The surface the binder covers is a mostly helical face of the target, a DUF506 family protein from a plant of the NPAAA clade. Greasy patches on it sit among charged side chains of both signs. The binder is a 74-residue minibinder built from helices. Every structure and every verdict here is computed: a model's score for the interface, not an assay, decides whether a sequence ranks higher or lower.

The target sequence is: MTGSKLRKEVDGIINSIKASDYCSCFKPNDSYNCTICLRRRVATILCDRGFTANLCTSKWKATDKFPGGSHEYIEVIAVTATRKKQIRLLIELEFKEQFQIAKACEEYRKLVSCLPQFYVGKPEHLTTIVRLVCEAAKKSMKEKKMYVGPWRKSEFMQMKWSGFRSFSGAPNVVVTVN

The starting binder, the first parent sequence, is: MKKFEDLTEEEIKDLAINDQDKLLELLIEADKKIKKKSIKFDIVKLAKVFLESDPILTSDPIKIIKFFHEFIKN

Here is the predicted structure of the unmutated complex.
């Protein structure tokens, strides 16, 4: 399975959810007010359709250089058409939002406006995109003579998608922020 | 041949669908000529990774390439 095929599934799922009341975090309101409930519902529907979809949480401790934090996303373990290989795909439902900087220069803000709302694809492509956009963010902030906070650096942003995996044939991975 | 900055929107879409190698080649040549911008993006690598991440080619890679087209022209 490719990231494009999974993206079509995710788009269809989100469209179907828009017609329902999927959030119970607050008093009833429209269908898009809570990404946590949306993410849980997307993962549930993916599982109902036969995908191995997991809710993943990355957590990292504060250090001298970086604040602590946590970030939730969806992981899909896909099997290739031959059933010989498994691949790991990531779904980030607030992708564009991760890069928004209110006071950044106009060119950077326009780039961010063109980013996809959802990232669906391989971790290695995500790593590359995050690095390149964070480099652009750094240049925009320096052009504006703004402080580049540690949370804007690629090293910090990459921690958001380095989730902890349970031990069941793969090692547990704990992200340590230096 | 035609320069990346001289492509129409329809030509960009056609190349993205039918000849991504040519589109990237034109973008590489255009990137070499950019000298006086306040911000320099890694245009070629961003276009390439978005195209690779979406081989069926939804609207997302096209939006990024159109942004760079306007950025290069202005």

In the starting model, helix 3 and helix 4 of the binder do most of the work. On helix 3, I39 rests on the target's C105, E107, K139 and S140. F41 sits among the target's E107, Y108, L111 and A136, and F50 covers L115, P116 and I129. On helix 4, F67 packs against the target's K110, L111 and C114, while D60 forms a salt bridge with the target's R7.

The first variant carries S38->L, I39->V, F41->A and E52->D. It is far inferior to the parent sequence by the score, so the parent stays. V39 keeps the target's E107 and S140 but loses C105 and K139, and A41 only grazes A136 where F41 had four neighbors. L38 and D52 add nothing firm. Shrinking two side chains at once probably leaves the target's greasy surface poorly covered, though the mutations can't be separated.

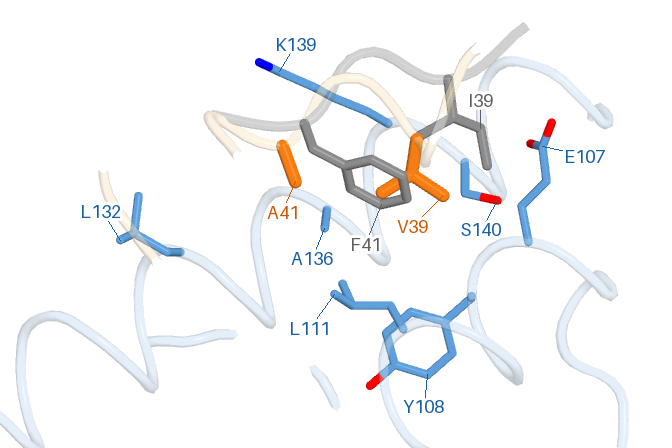
Close-up of I39->V and F41->A, with the old side chains in gray, the new ones in orange and the target's E107, Y108, L111, L132, A136, K139 and S140 in blue. Each close-up shows one of several predicted models, with close polar atoms joined by dashes; the description keeps to bonds found in a majority of the models.

The next variant combines F41->I, I56->N and K63->E. It is inferior by the score, by a plain margin, and is dropped. I41 still packs on the target's L111 and A136 but no longer reaches E107 or Y108. In the loop before helix 4, I56 had rested on the target's S4 and K8, and N56 holds nothing steadily. E63 brushes C114 just as K63 did. A likely factor is that isoleucine is greasy but lacks the breadth of an aromatic ring.

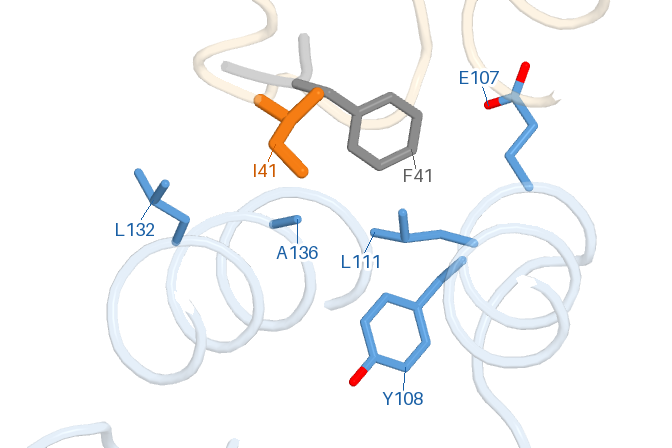
Close-up of F41->I, with the target's E107, Y108, L111, L132 and A136.

Now V44->A, K45->Q and L57->P are tried together. This variant is far inferior by the score, and the parent sequence remains. The contacts do not explain the size of the drop. Neither residue 44 nor residue 57 touches the target steadily before or after, and Q45 keeps the packing on the target's L132 while removing a positive charge that sat close to the target's R131. Elsewhere, I39 loses C105 and S140, and I56 loses S4.

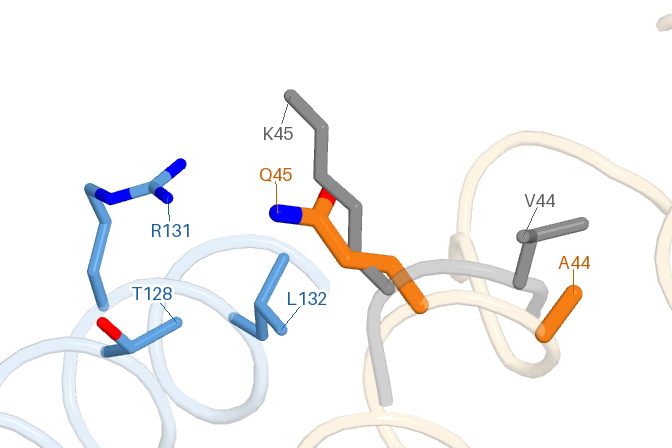
Close-up of K45->Q and V44->A, with the target's T128, R131 and L132.

Another variant brings I39->T, F41->R, P55->T and F68->L. It is far inferior by the score and is not kept. The model does not settle on a trustworthy placement for this binder, so its new contacts cannot be read. What is at stake is clear from the parent: I39 and F41 both pack on the target there, while P55 and F68 only graze it. Threonine and arginine are more polar than the residues they replace, which may weaken that packing.

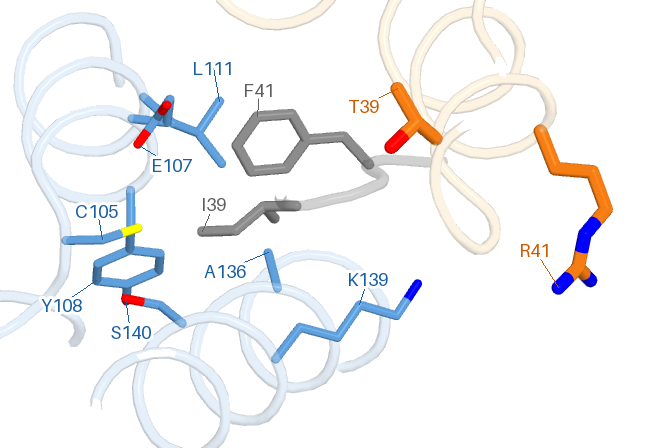
Close-up of I39->T and F41->R, the variant laid onto the earlier design's pose, with the target's C105, E107, Y108, L111, A136, K139 and S140.

The following variant has S38->Y, F50->M and F67->K. By the score it is far inferior, and again the parent sequence stands. Here too the predicted placement is unreliable. In the parent, F50 and F67 are two of the main greasy contacts, and S38 is marginal. Lysine at 67 would put a positive charge near the target's K110, a plausible source of repulsion, but the three mutations arrive together.

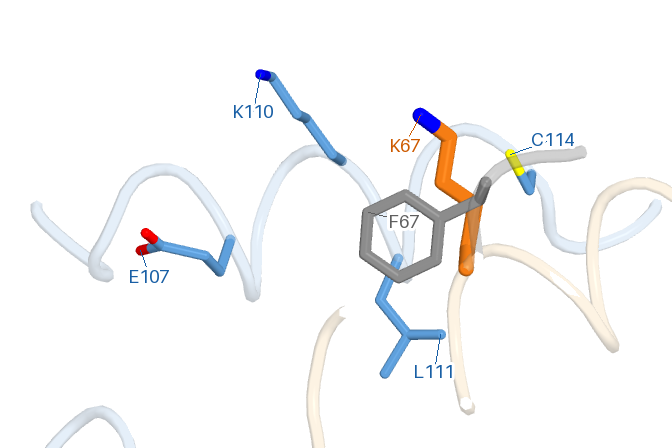
Close-up of F67->K, with the target's E107, K110, L111 and C114.

Next come K22->E, D31->I, F41->S and I64->A. The variant is far inferior by the score and is discarded. No dependable pose emerges. K22 and D31 on helix 2 do not touch the target in the parent, whereas F41 and I64 do, with I64 resting on the target's C114 and L115. Both are cut down to small side chains, so lost greasy contact is the likeliest cause.

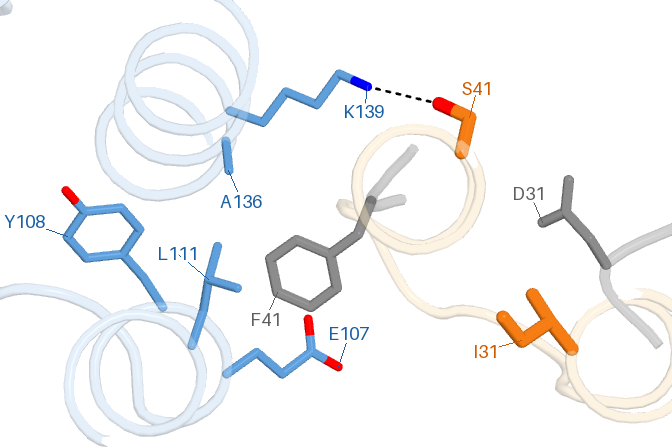
Close-up of F41->S and D31->I, with the target's E107, Y108, L111, A136 and K139.

A variant with F41->W, L46->I and F67->W tests larger rings. It is far inferior by the score, and the parent is retained. The binder shifts on the target. W41 merely grazes L132, E135 and K139, and W67 keeps K110 but loses L111 and C114. I46 actually gains neighbors, packing on the target's L111, L132 and V133. The bulkier rings may not fit where phenylalanine did.

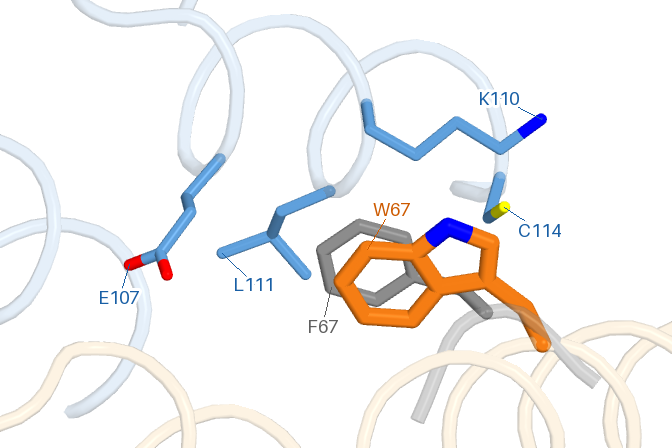
Close-up of F67->W, with the target's E107, K110, L111 and C114.

F41->K, P55->T and F67->W make up the next variant. It too is far inferior by the score, and nothing carries forward. The pose moves again. K41 has no steady partner, while T55 now packs on the target's G121. W67 does better than before, touching E107, K110 and C114, yet the variant still fails to rank. Replacing a greasy ring at 41 with a charged chain probably costs packing.

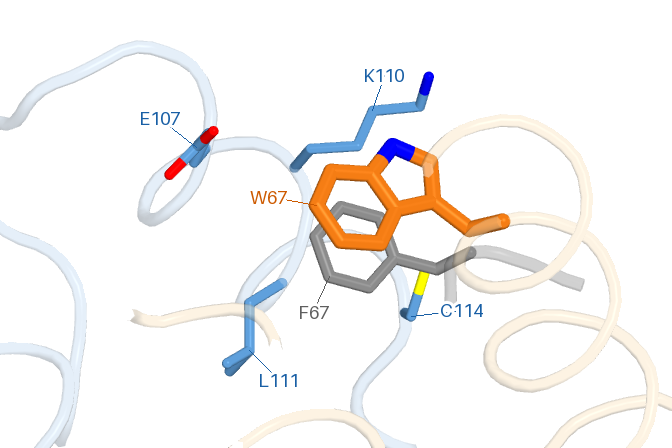
Close-up of F67->W, with the target's E107, K110, L111 and C114.

The next variant carries I39->W, D42->L, K45->Q and D54->P. It is superior by the score and becomes the new parent sequence. W39 keeps all of I39's contacts, adds the target's Y108, A136 and E143, and hydrogen-bonds to E143. L42 packs on E135 and A136, and Q45 stays on L132. There are costs: P54 gives up D54's hydrogen bond to S4, and F41 lets go of E107 and L111 as the binder shifts. Tryptophan's large ring and polar NH seem to suit this mix of greasy and charged neighbors, although no single mutation is isolated.

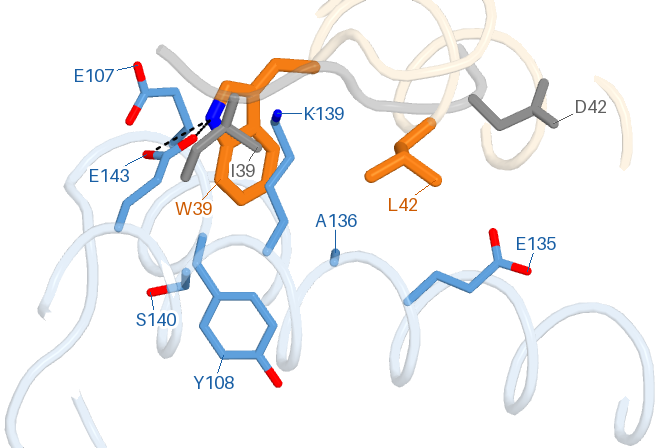
Close-up of I39->W and D42->L, with the target's E107, Y108, E135, A136, K139, S140 and E143.

On that parent, P55->G, L57->P and D60->N are introduced. The variant is superior by the score and replaces it as the parent sequence. G55 makes a hydrogen bond to the target's R7 through its backbone, and P57 moves from K122 to pack on R7. After the earlier shift D60 held nothing steadily; N60 packs on P116, and its side chain bonds to the backbone of C114 and L115. A neutral amide may suit that exposed backbone better than a charged acid. L57->P also appeared in a losing set, so its value seems to depend on its surroundings.

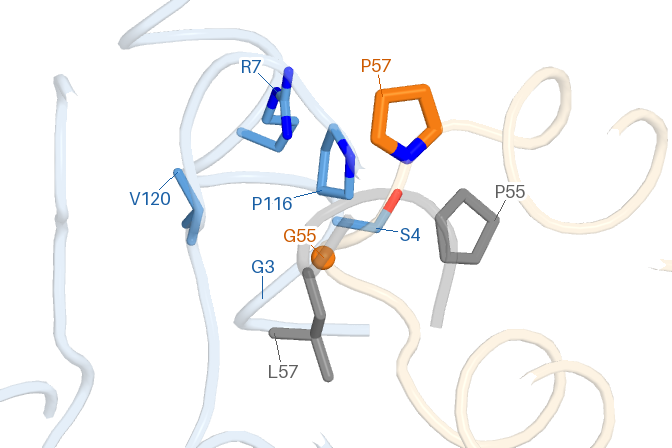
Close-up of L57->P and P55->G, the old binder laid onto the new pose, with the target's G3, S4, R7, P116 and V120.

S38->Y, W39->Y, P57->Y and N60->W come next. This variant is far inferior by the score, so the parent sequence holds. The model gives no pose worth reading. Three of the four mutations replace residues that hold the target in the parent: W39, P57 and N60. Tryptophan at 60 cannot offer the same amide, which may matter, but the blame cannot be divided.

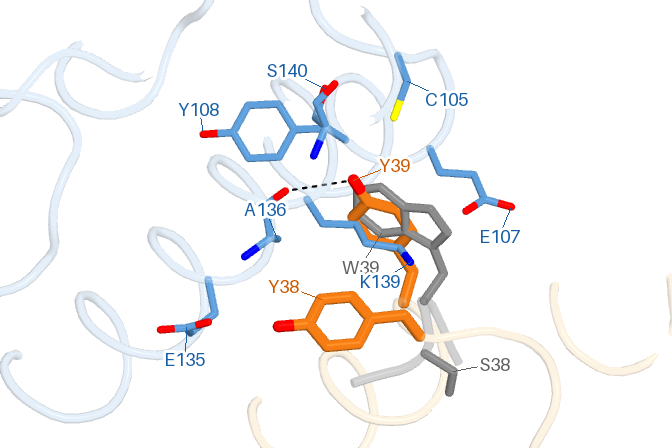
Close-up of W39->Y and S38->Y, with the target's C105, E107, Y108, E135, A136, K139 and S140.

The next set is I43->V, Q45->K, P54->D and P57->S. It is far inferior by the score and is left behind. The loop looks busier, with D54 and S57 pairing through their backbones with the target's G3 and V120, and S57 also bonding to R7 through its backbone. But G55 loses its bond to R7, and N60 loses both of its bonds to the target's backbone. K45 still packs on L132, though it restores a positive charge in the neighborhood of R131. Perhaps the new loop contacts do not repay the lost ones.

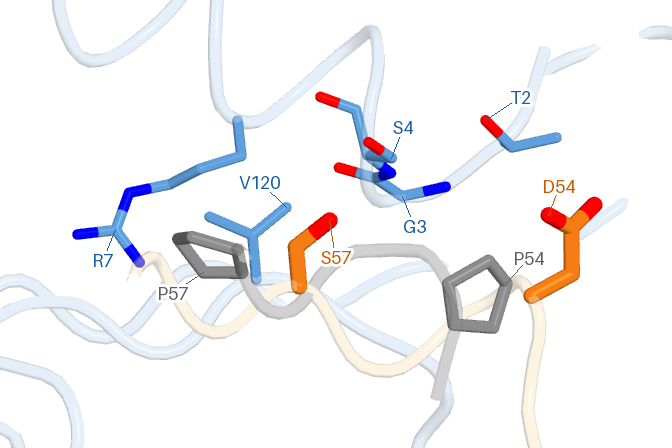
Close-up of P57->S and P54->D, the old binder laid onto the new pose, with the target's T2, G3, S4, R7 and V120.

Then W39->F, Q45->K, P57->L and K66->E are combined. The result is far inferior by the score, and the parent stays. F39 packs on the target's E107, Y108, L111 and A136 but loses K139, S140 and E143, including the hydrogen bond to E143. N60 also loses its contacts. Phenylalanine is aromatic but smaller than tryptophan and has no polar group, a likely part of the loss.

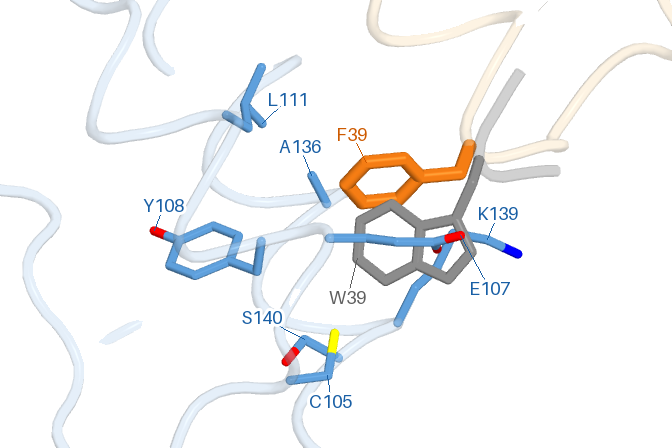
Close-up of W39->F, with the target's C105, E107, Y108, L111, A136, K139 and S140.

Another variant holds K37->R, V49->G, I56->A and I64->R. It is far inferior by the score and is rejected. R37 keeps the backbone hydrogen bond to the target's K139. G49 barely meets I129 where V49 packed on T128 and I129, and A56 loses Y119. R64 gains P116 and a bond to the backbone of C114, while N60 loses its own backbone bonds. Removing greasy bulk at 49 and 56 probably outweighs what the arginine gains.

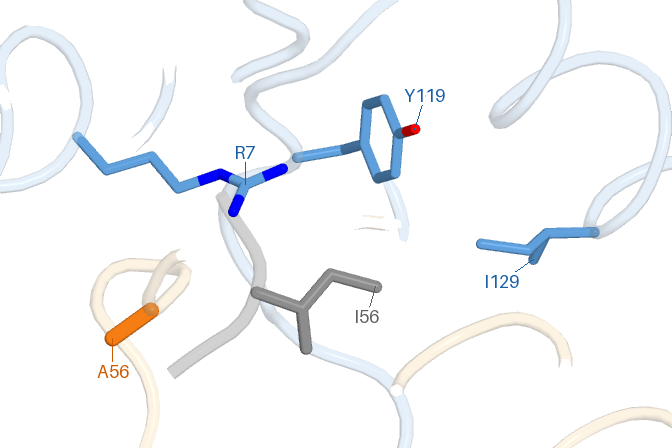
Close-up of I56->A, with the target's R7, Y119 and I129.

The run ends with F50->Y, I56->L, N60->D and F67->E. This variant is far inferior by the score, leaving the parent unchanged. Y50 bonds to the backbone of the target's C114 but gives up packing on L115 and I129. L56 loses Y119, D60 loses every steady contact, and E67 only brushes S113 and C114. Acidic charge at 60 and 67 in place of an amide and a greasy ring is a reasonable suspect.

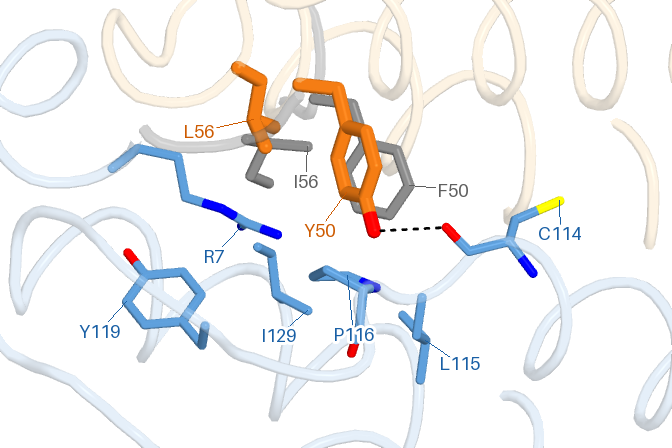
Close-up of F50->Y and I56->L, with the target's R7, C114, L115, P116, Y119 and I129.

The overall best is therefore the variant that added P55->G, L57->P and D60->N to the earlier I39->W, D42->L, K45->Q and D54->P. It ranks far above the starting design, with a confidently predicted interface.

The final binder sequence is: MKKFEDLTEEEIKDLAINDQDKLLELLIEADKKIKKKSWKFLIVQLAKVFLESPGIPTSNPIKIIKFFHEFIKN

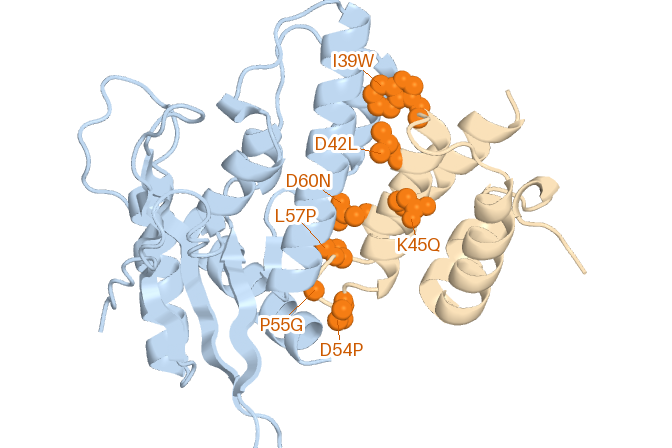
The whole final complex, target in pale blue and binder in pale orange, with the side chains that differ from the start shown as orange spheres.

For this target, the predictions favor a greasy helix 3 with a large aromatic anchor. Position 39 does best as tryptophan, beside the target's E107, Y108, A136, K139, S140 and E143; valine, threonine, tyrosine and phenylalanine all appear in losing sets. L42, L46, V49 and F50 continue the greasy strip toward the target's L132 and I129. On helix 4, F67 covers K110 and L111, and lysine, glutamate and tryptophan there never accompany a gain. Position 60 favors asparagine, whose side chain reaches the backbone of C114 and L115, over aspartate or tryptophan. In the loop, G55 and P57 meet R7, and I56 rests on Y119. The predictions advise against shrinking or charging the greasy positions, and no replacement of F41 ranks higher, though all were tried before W39 arrived. Q45 is less certain, since it appears in both losing and winning sets. Because mutations always came in groups, these are leanings of the model, not proven rules, and whether the design binds remains unknown.